Student: The target is a diguanylate cyclase/phosphodiesterase from Paenibacillus, or possibly one domain of it, and the binder is an 84-residue minibinder.

Target: MENVLVSCLTRLLSKDKQLYEHCLRVGNMAKRIAPYLDFNDQQTRKFVIGCCIHDVGKMLLPDDILNKSAPLNEEEWKVMRLHPLLGTQLILREGMLDQDIVDIVRFHHERWDGQGYPFGISGDKIPPMARMCSIMDAFDSMISDRPYRRGMSIQEAKEELWRHIGTQFDLLYVERFLHLPEDLSSALGQ

Starting binder: MVREKLKAFIEILAEQFKTAYELLKKGRSLEIGQFLYEELIDQSHAFGIITEEEYEKLMEAADTEDKDKLLEAFKSVIDILAKR

What does the site look like?

Tutor: The target offers a greasy helical surface of Leu60, Leu82, Leu85 and Leu86, bordered by Gln89, Arg93 and Arg106, and a loop carrying Pro118, Phe119 and Ile121. The binder lays its first two helices across them. Every structure and outcome here is a prediction, with no measured affinity behind it.

Student: In the first trial, binder Glu38 starts out paired with target Arg93, Leu40 against target Leu85, and Phe47 against target Phe119 and Ile121. How would you classify Glu38Asp/Leu40Val/Phe47Met?

Tutor: Strongly affinity-reducing, by prediction. Asp38 keeps the salt bridge, but Val40 and Met47 make no lasting contact with the target. Lost hydrophobic packing is a plausible cause, though no single change can be blamed.

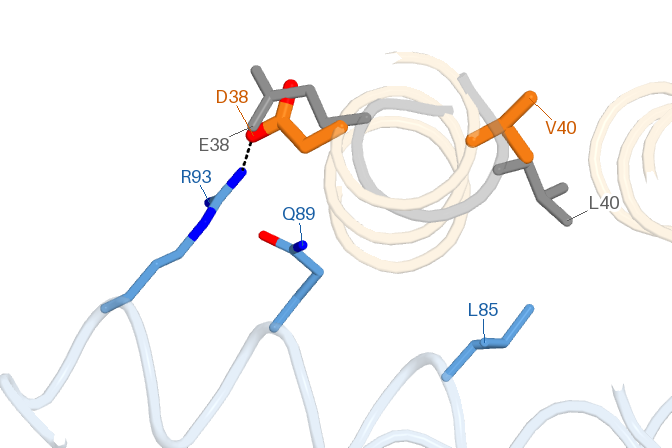
Glu38Asp/Leu40Val near target Leu85, Gln89 and Arg93, with old side chains gray, new ones orange and target residues blue. The close-ups each come from a single predicted structure, whose polar contacts are dashed; the text goes by what most predictions agree on, which may be fewer bonds.

Student: Binder Ile32, in the second helix, rests on target Leu60. Any binding benefit from Ile32Asn?

Tutor: None. It's a large predicted liability. Asn32 hydrogen-bonds to the backbone of target Leu60 and touches target Leu86, while binder Arg28 loses its own bond to that backbone. A polar amide is probably a poor partner for these leucines.

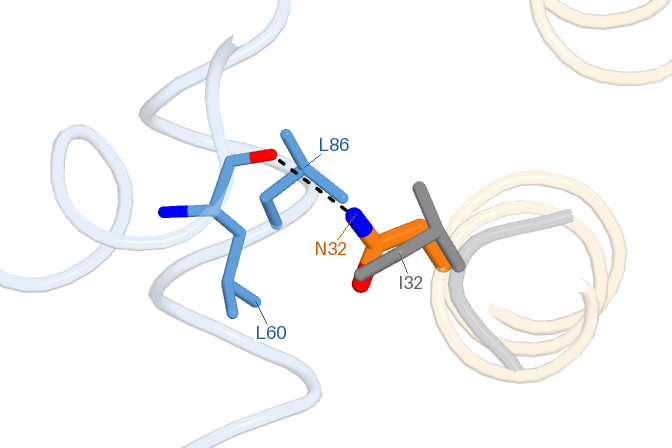
Ile32Asn beside target Leu60 and Leu86.

Student: One turn along, binder Leu36 nestles among target Leu82, Leu85 and Leu86. Does Leu36Tyr improve binding?

Tutor: No, predicted binding is far worse. The variant has no reliable placement on the target, so its contacts can't be read. A bulky ring with a hydroxyl may not fit this hydrophobic spot.

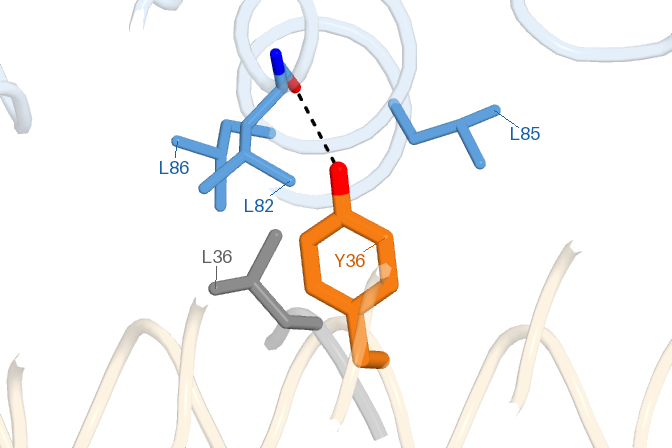
Leu36Tyr with target Leu82, Leu85 and Leu86.

Student: Arg28, in a binder loop, bonds to the backbone of target Leu60 and leans on target Pro62. Is Arg28Phe tolerated without loss of affinity?

Tutor: No, predicted affinity drops. Phe28 still meets the proline but cannot make the hydrogen bond, and binder Thr19 comes away from target Val79 and Leu82. The ring may disturb how this edge sits.

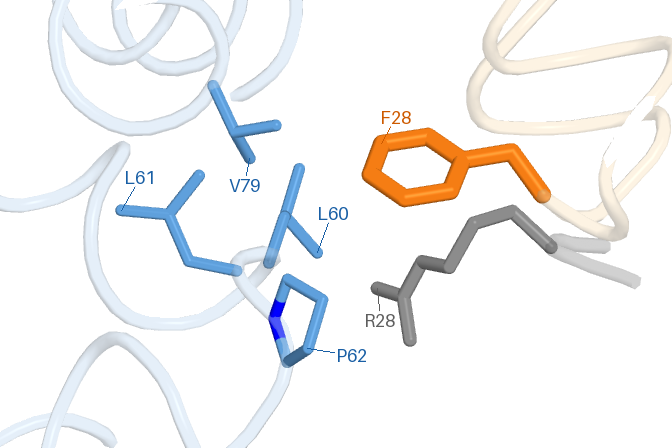
Arg28Phe near target Leu60, Pro62 and Val79.

Student: Binder Glu39 lies against target Leu85, Thr88 and Gln89, hydrogen-bonds to that glutamine and forms a salt bridge with target Arg106. Should I worry that Glu39Asp might wreck binding?

Tutor: Yes, binding is predicted to worsen greatly, and no dependable bound structure emerges. Aspartate keeps the charge but is one carbon shorter, so reach probably matters here.

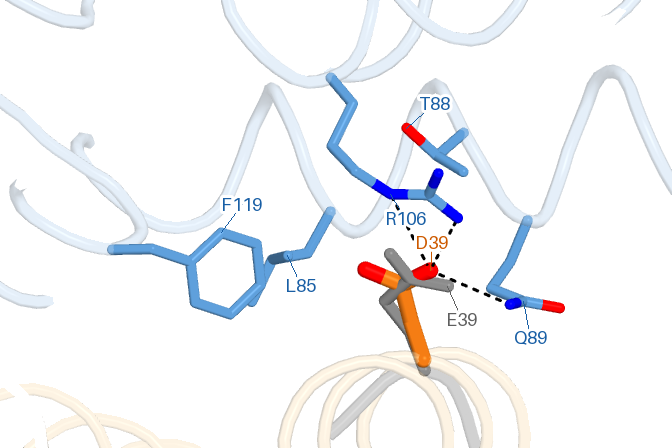
Glu39Asp with target Leu85, Thr88, Gln89 and Arg106.

Student: Binder Ile32 still touches target Leu60, and Phe47 still covers target Phe119 and Ile121. What class does Ile32Met/Phe47Met fall into?

Tutor: Neutral, as predicted, so the starting design remains the running best. Met32 shifts to target Pro62 and Leu86, and Met47 holds on to target Phe119. Binder Arg28 trades its backbone bond for a salt bridge with target Asp64. Staying hydrophobic may be enough at both positions, although opposing effects could be cancelling.

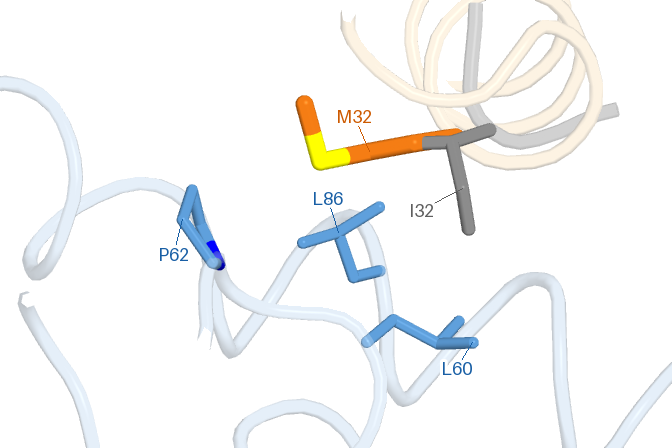
Ile32Met with target Leu60, Pro62 and Leu86.

Student: Leu58, in the binder's third helix, has no regular contact with the target. Anything to gain from Leu58Phe?

Tutor: Yes, a predicted benefit, and it joins the running best. Phe58 doesn't engage the target either, so the contacts don't explain it. Firmer packing within the binder is only a guess.

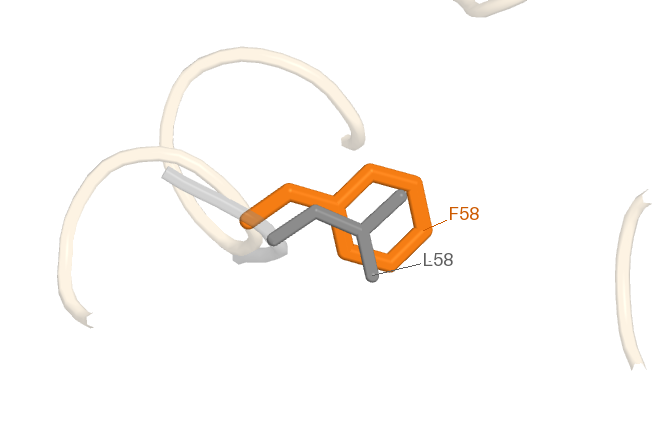
Leu58Phe, with no target residue close enough to be drawn.

Student: Binder Leu40 sits against target Leu85. Does Leu40Met improve binding?

Tutor: No, it makes predicted binding much worse. Met40 still touches that leucine, and binder Phe9 even picks up target Phe119, so the contacts give no clear reason. Leucine's particular shape may matter.

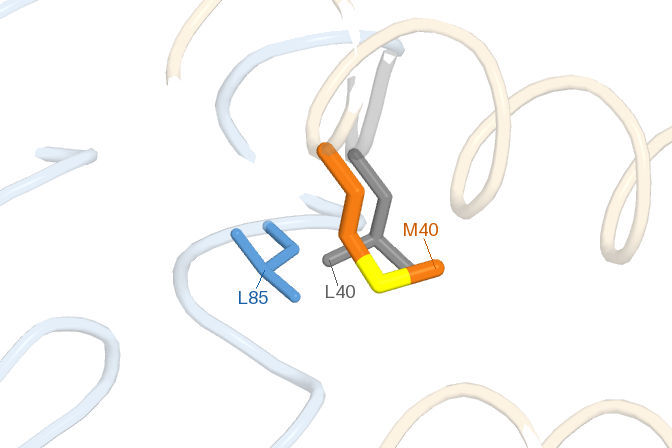
Leu40Met beside target Leu85.

Student: Lys5 and Ala8, in the binder's first helix, have no steady hold on the target. Is Lys5Glu/Ala8His tolerated?

Tutor: Yes, and predicted affinity even improves, so both are carried forward. Glu5 forms a salt bridge with target Lys125, while His8 stays unengaged and binder Arg28 loses its backbone bond. Replacing a like charge with an opposite one is an appealing explanation, but the changes are not tested separately.

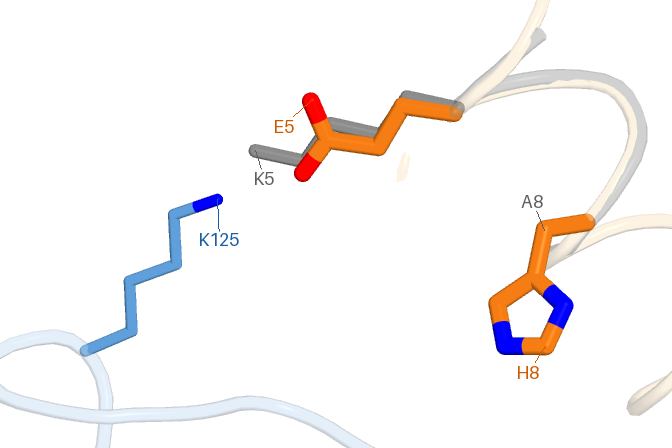
Lys5Glu/Ala8His with target Lys125.

Student: Binder Phe35 spans target Leu60, Gln89, Leu90 and Arg93, while Leu36 and Leu40 lie on the target's leucine patch. I'm worried Phe35Met/Leu36Asn/Leu40Met might ruin binding. Should I be?

Tutor: Yes, binding is predicted to be far worse, with no trustworthy pose. Leu40Met is already damaging alone, and a polar Asn36 among leucines probably adds to the harm. The effect of Met35 can't be separated out.

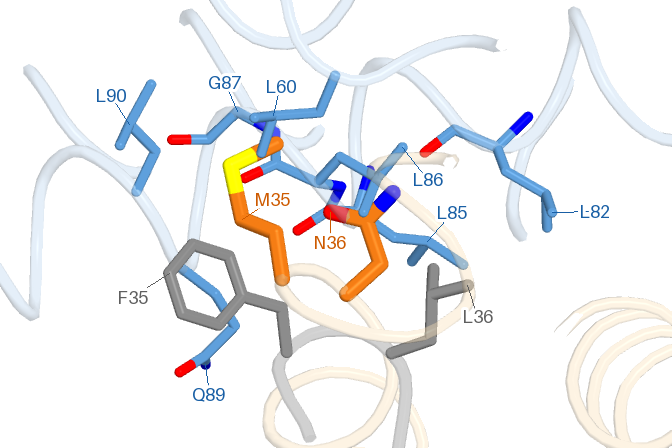
Phe35Met/Leu36Asn, with the variant laid onto the earlier design's pose, near target Leu60, Leu82, Leu85, Leu86 and Gln89.

Student: With binder Leu36 still against target Leu82, Leu85 and Leu86, how would you classify Leu36Ile?

Tutor: Sharply affinity-reducing, in the prediction. Ile36 touches the same leucines, so the contacts don't account for it. Side chains of equal size may differ in how well they fit.

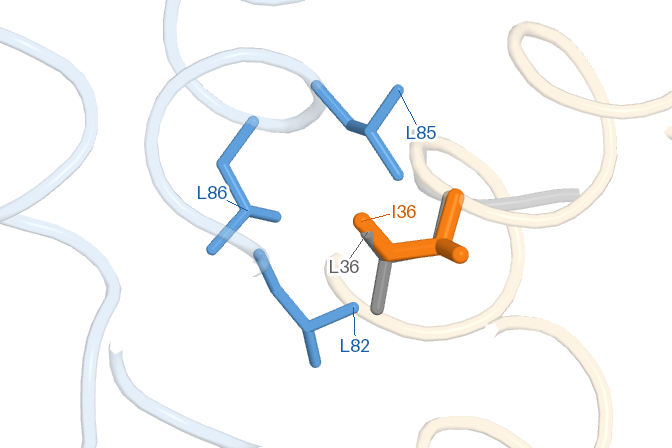
Leu36Ile among target Leu82, Leu85 and Leu86.

Student: Binder Arg28 now touches only target Pro62. Any benefit from Arg28Asp?

Tutor: No predicted benefit, no harm, and it isn't kept. Asp28 lets go of the target, while binder Leu23 picks up target Pro62. Arginine's charge seems dispensable in this design, which suggests that phenylalanine's earlier trouble involves more than removing that charge.

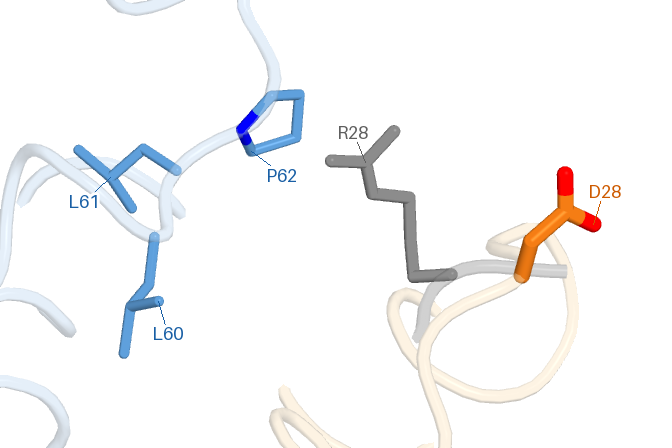
Arg28Asp near target Leu60, Leu61 and Pro62.

Student: Binder Arg3 is clear of the target, Phe9 rests on target Ile121, and Phe35 lies across target Leu60, Gln89, Leu90 and Arg93. Does Arg3Ser/Phe9Ile/Phe35Leu improve binding?

Tutor: Yes, it's predicted to, and this becomes the running best. Ser3 stays away, Ile9 only grazes the target's loop, and Leu35 settles on target Leu86, Gln89 and Arg93. Binder Glu5 gains a hydrogen bond to target Ser122, and His8 bonds to the backbone of target Gly114 and touches target Gly120. Smaller side chains may let the first helix sit closer, but the credit belongs to the set.

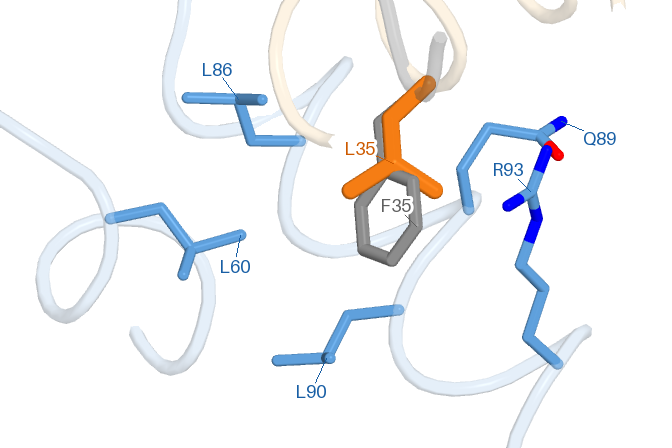
Phe35Leu with target Leu60, Leu86, Gln89, Leu90 and Arg93.

Student: Binder Glu38 touches target Gln89 and pairs with target Arg93. Is Glu38Tyr tolerated?

Tutor: Yes, with predicted affinity about unchanged, so Glu38 stays. Tyr38 only brushes those residues, and binder Asp63 also loses a salt bridge to target Arg93. Pairing with that arginine apparently adds little, perhaps because water competes for it.

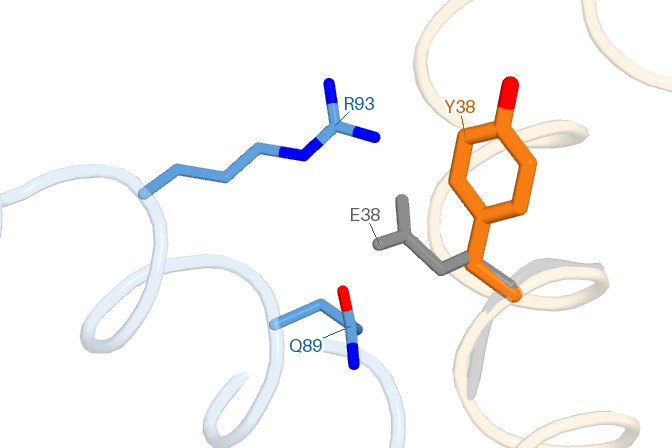
Glu38Tyr beside target Gln89 and Arg93.

Student: Next door, binder Glu39 still engages target Leu85, Thr88, Gln89 and Arg106. Should I fear for binding with Glu39Thr?

Tutor: Yes, a large loss is predicted. Thr39 keeps target Leu85 and the hydrogen bond to Gln89, but loses target Thr88 and the Arg106 salt bridge. The hydrogen bonds recently gained by binder Glu5 and His8 also vanish. Taken with aspartate, this suggests the position needs a long side chain, probably an acidic one.

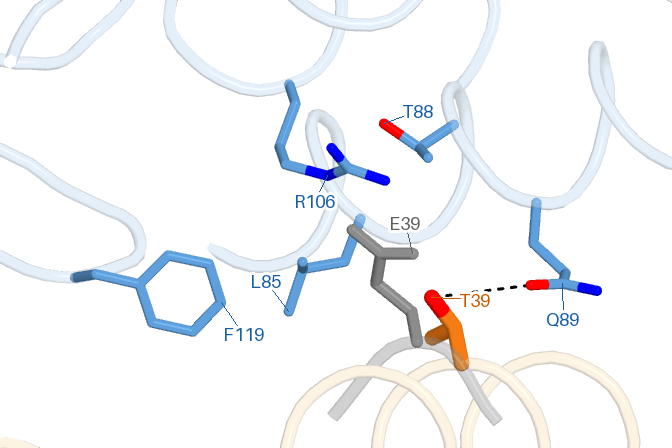
Glu39Thr with target Leu85, Thr88, Gln89 and Arg106.

Student: Binder Leu36 remains on target Leu82, Leu85 and Leu86. How does Leu36Phe classify?

Tutor: Heavily affinity-reducing, by prediction. Phe36 reaches the same leucines, but binder Gln16 loses target Leu85, Glu38 loses target Gln89, and Glu5 loses target Ser122. The ring may push its neighbours off the surface. Since it shares tyrosine's poor outcome, a hydroxyl alone is unlikely to be the problem.

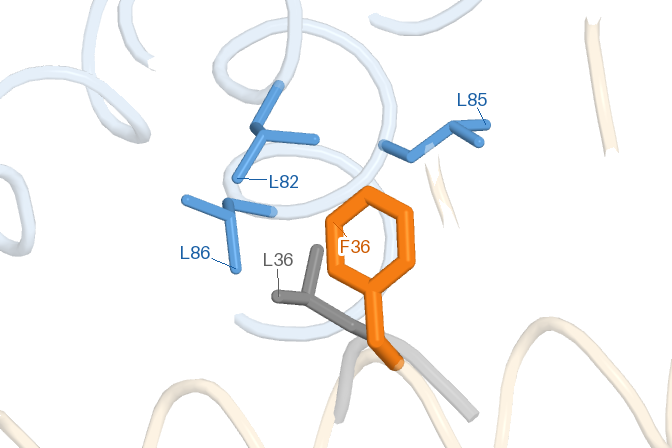
Leu36Phe among target Leu82, Leu85 and Leu86.

Student: Starting from that same leucine and its contacts, any benefit from Leu36Val?

Tutor: Neither benefit nor harm is predicted, so leucine stays. Val36 keeps target Leu82 and Leu86 but misses Leu85, and binder Ile32 moves from target Leu60 to Leu86. A smaller hydrophobic group seems easier to accommodate than a ring. Valine branches next to the backbone just as isoleucine does, so branching alone can't explain isoleucine's loss, although that trial uses an earlier design.

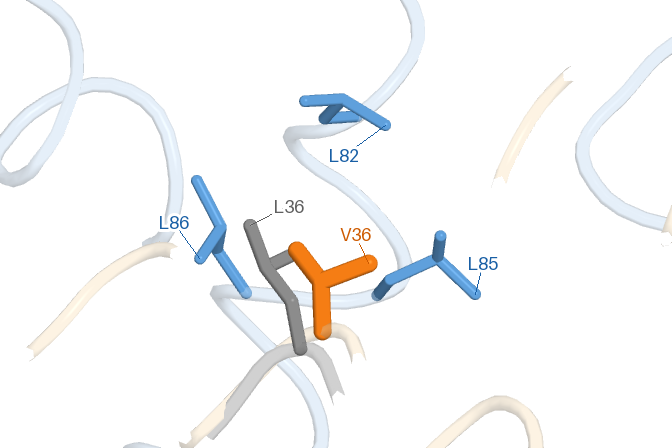
Leu36Val with target Leu82, Leu85 and Leu86.

Student: Ile12, in the binder's first helix, lies on target Phe119. Does Ile12Asn improve binding?

Tutor: Yes, predicted binding improves, and the change is kept. Asn12 still touches target Phe119, while binder Gln16 gains packing on target Pro118 and gives up target Leu82. A smaller polar group may suit the edge of this loop, but no new hydrogen bond appears, so the reason is uncertain.

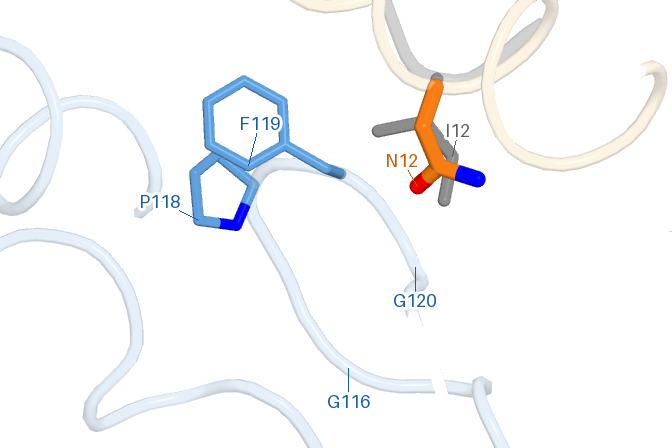
Ile12Asn near target Gly116, Pro118, Phe119 and Gly120.

Student: Which design is best overall?

Tutor: That one, carrying Arg3Ser/Lys5Glu/Ala8His/Phe9Ile/Ile12Asn/Phe35Leu/Leu58Phe. It is predicted to bind far better than the start, with a confidently modelled interface.

Final binder: MVSEELKHIIENLAEQFKTAYELLKKGRSLEIGQLLYEELIDQSHAFGIITEEEYEKFMEAADTEDKDKLLEAFKSVIDILAKR

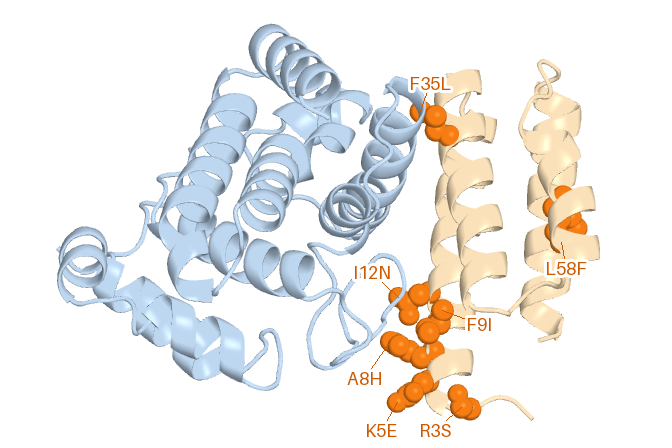
The whole final complex, with the target pale blue, the binder pale orange and side chains that differ from the start as orange spheres.

Student: So what does this target want from a binder?

Tutor: The predictions favor a closely fitted hydrophobic centre on the target's leucines: leucine at binder positions 36 and 40, with valine acceptable at 36, and a nonpolar side chain at 32. They also favor glutamate at 39, long enough to lie along target Leu85 and Thr88 and reach Arg106.

At the target's loop, binder Leu13 and Phe47 cover Phe119, and Gln16 bonds to the backbone of Pro118. Asn12 is favored here, as is Phe58 away from the interface. Glu5 facing target Lys125, His8, Ile9 and Leu35 are supported only as parts of combined changes. Binder positions 28 and 38 look more forgiving of changes in charge.

The changes to avoid, according to the predictions, are aromatic rings or isoleucine at 36, methionine at 40, asparagine at 32, phenylalanine at 28 and shorter side chains at 39.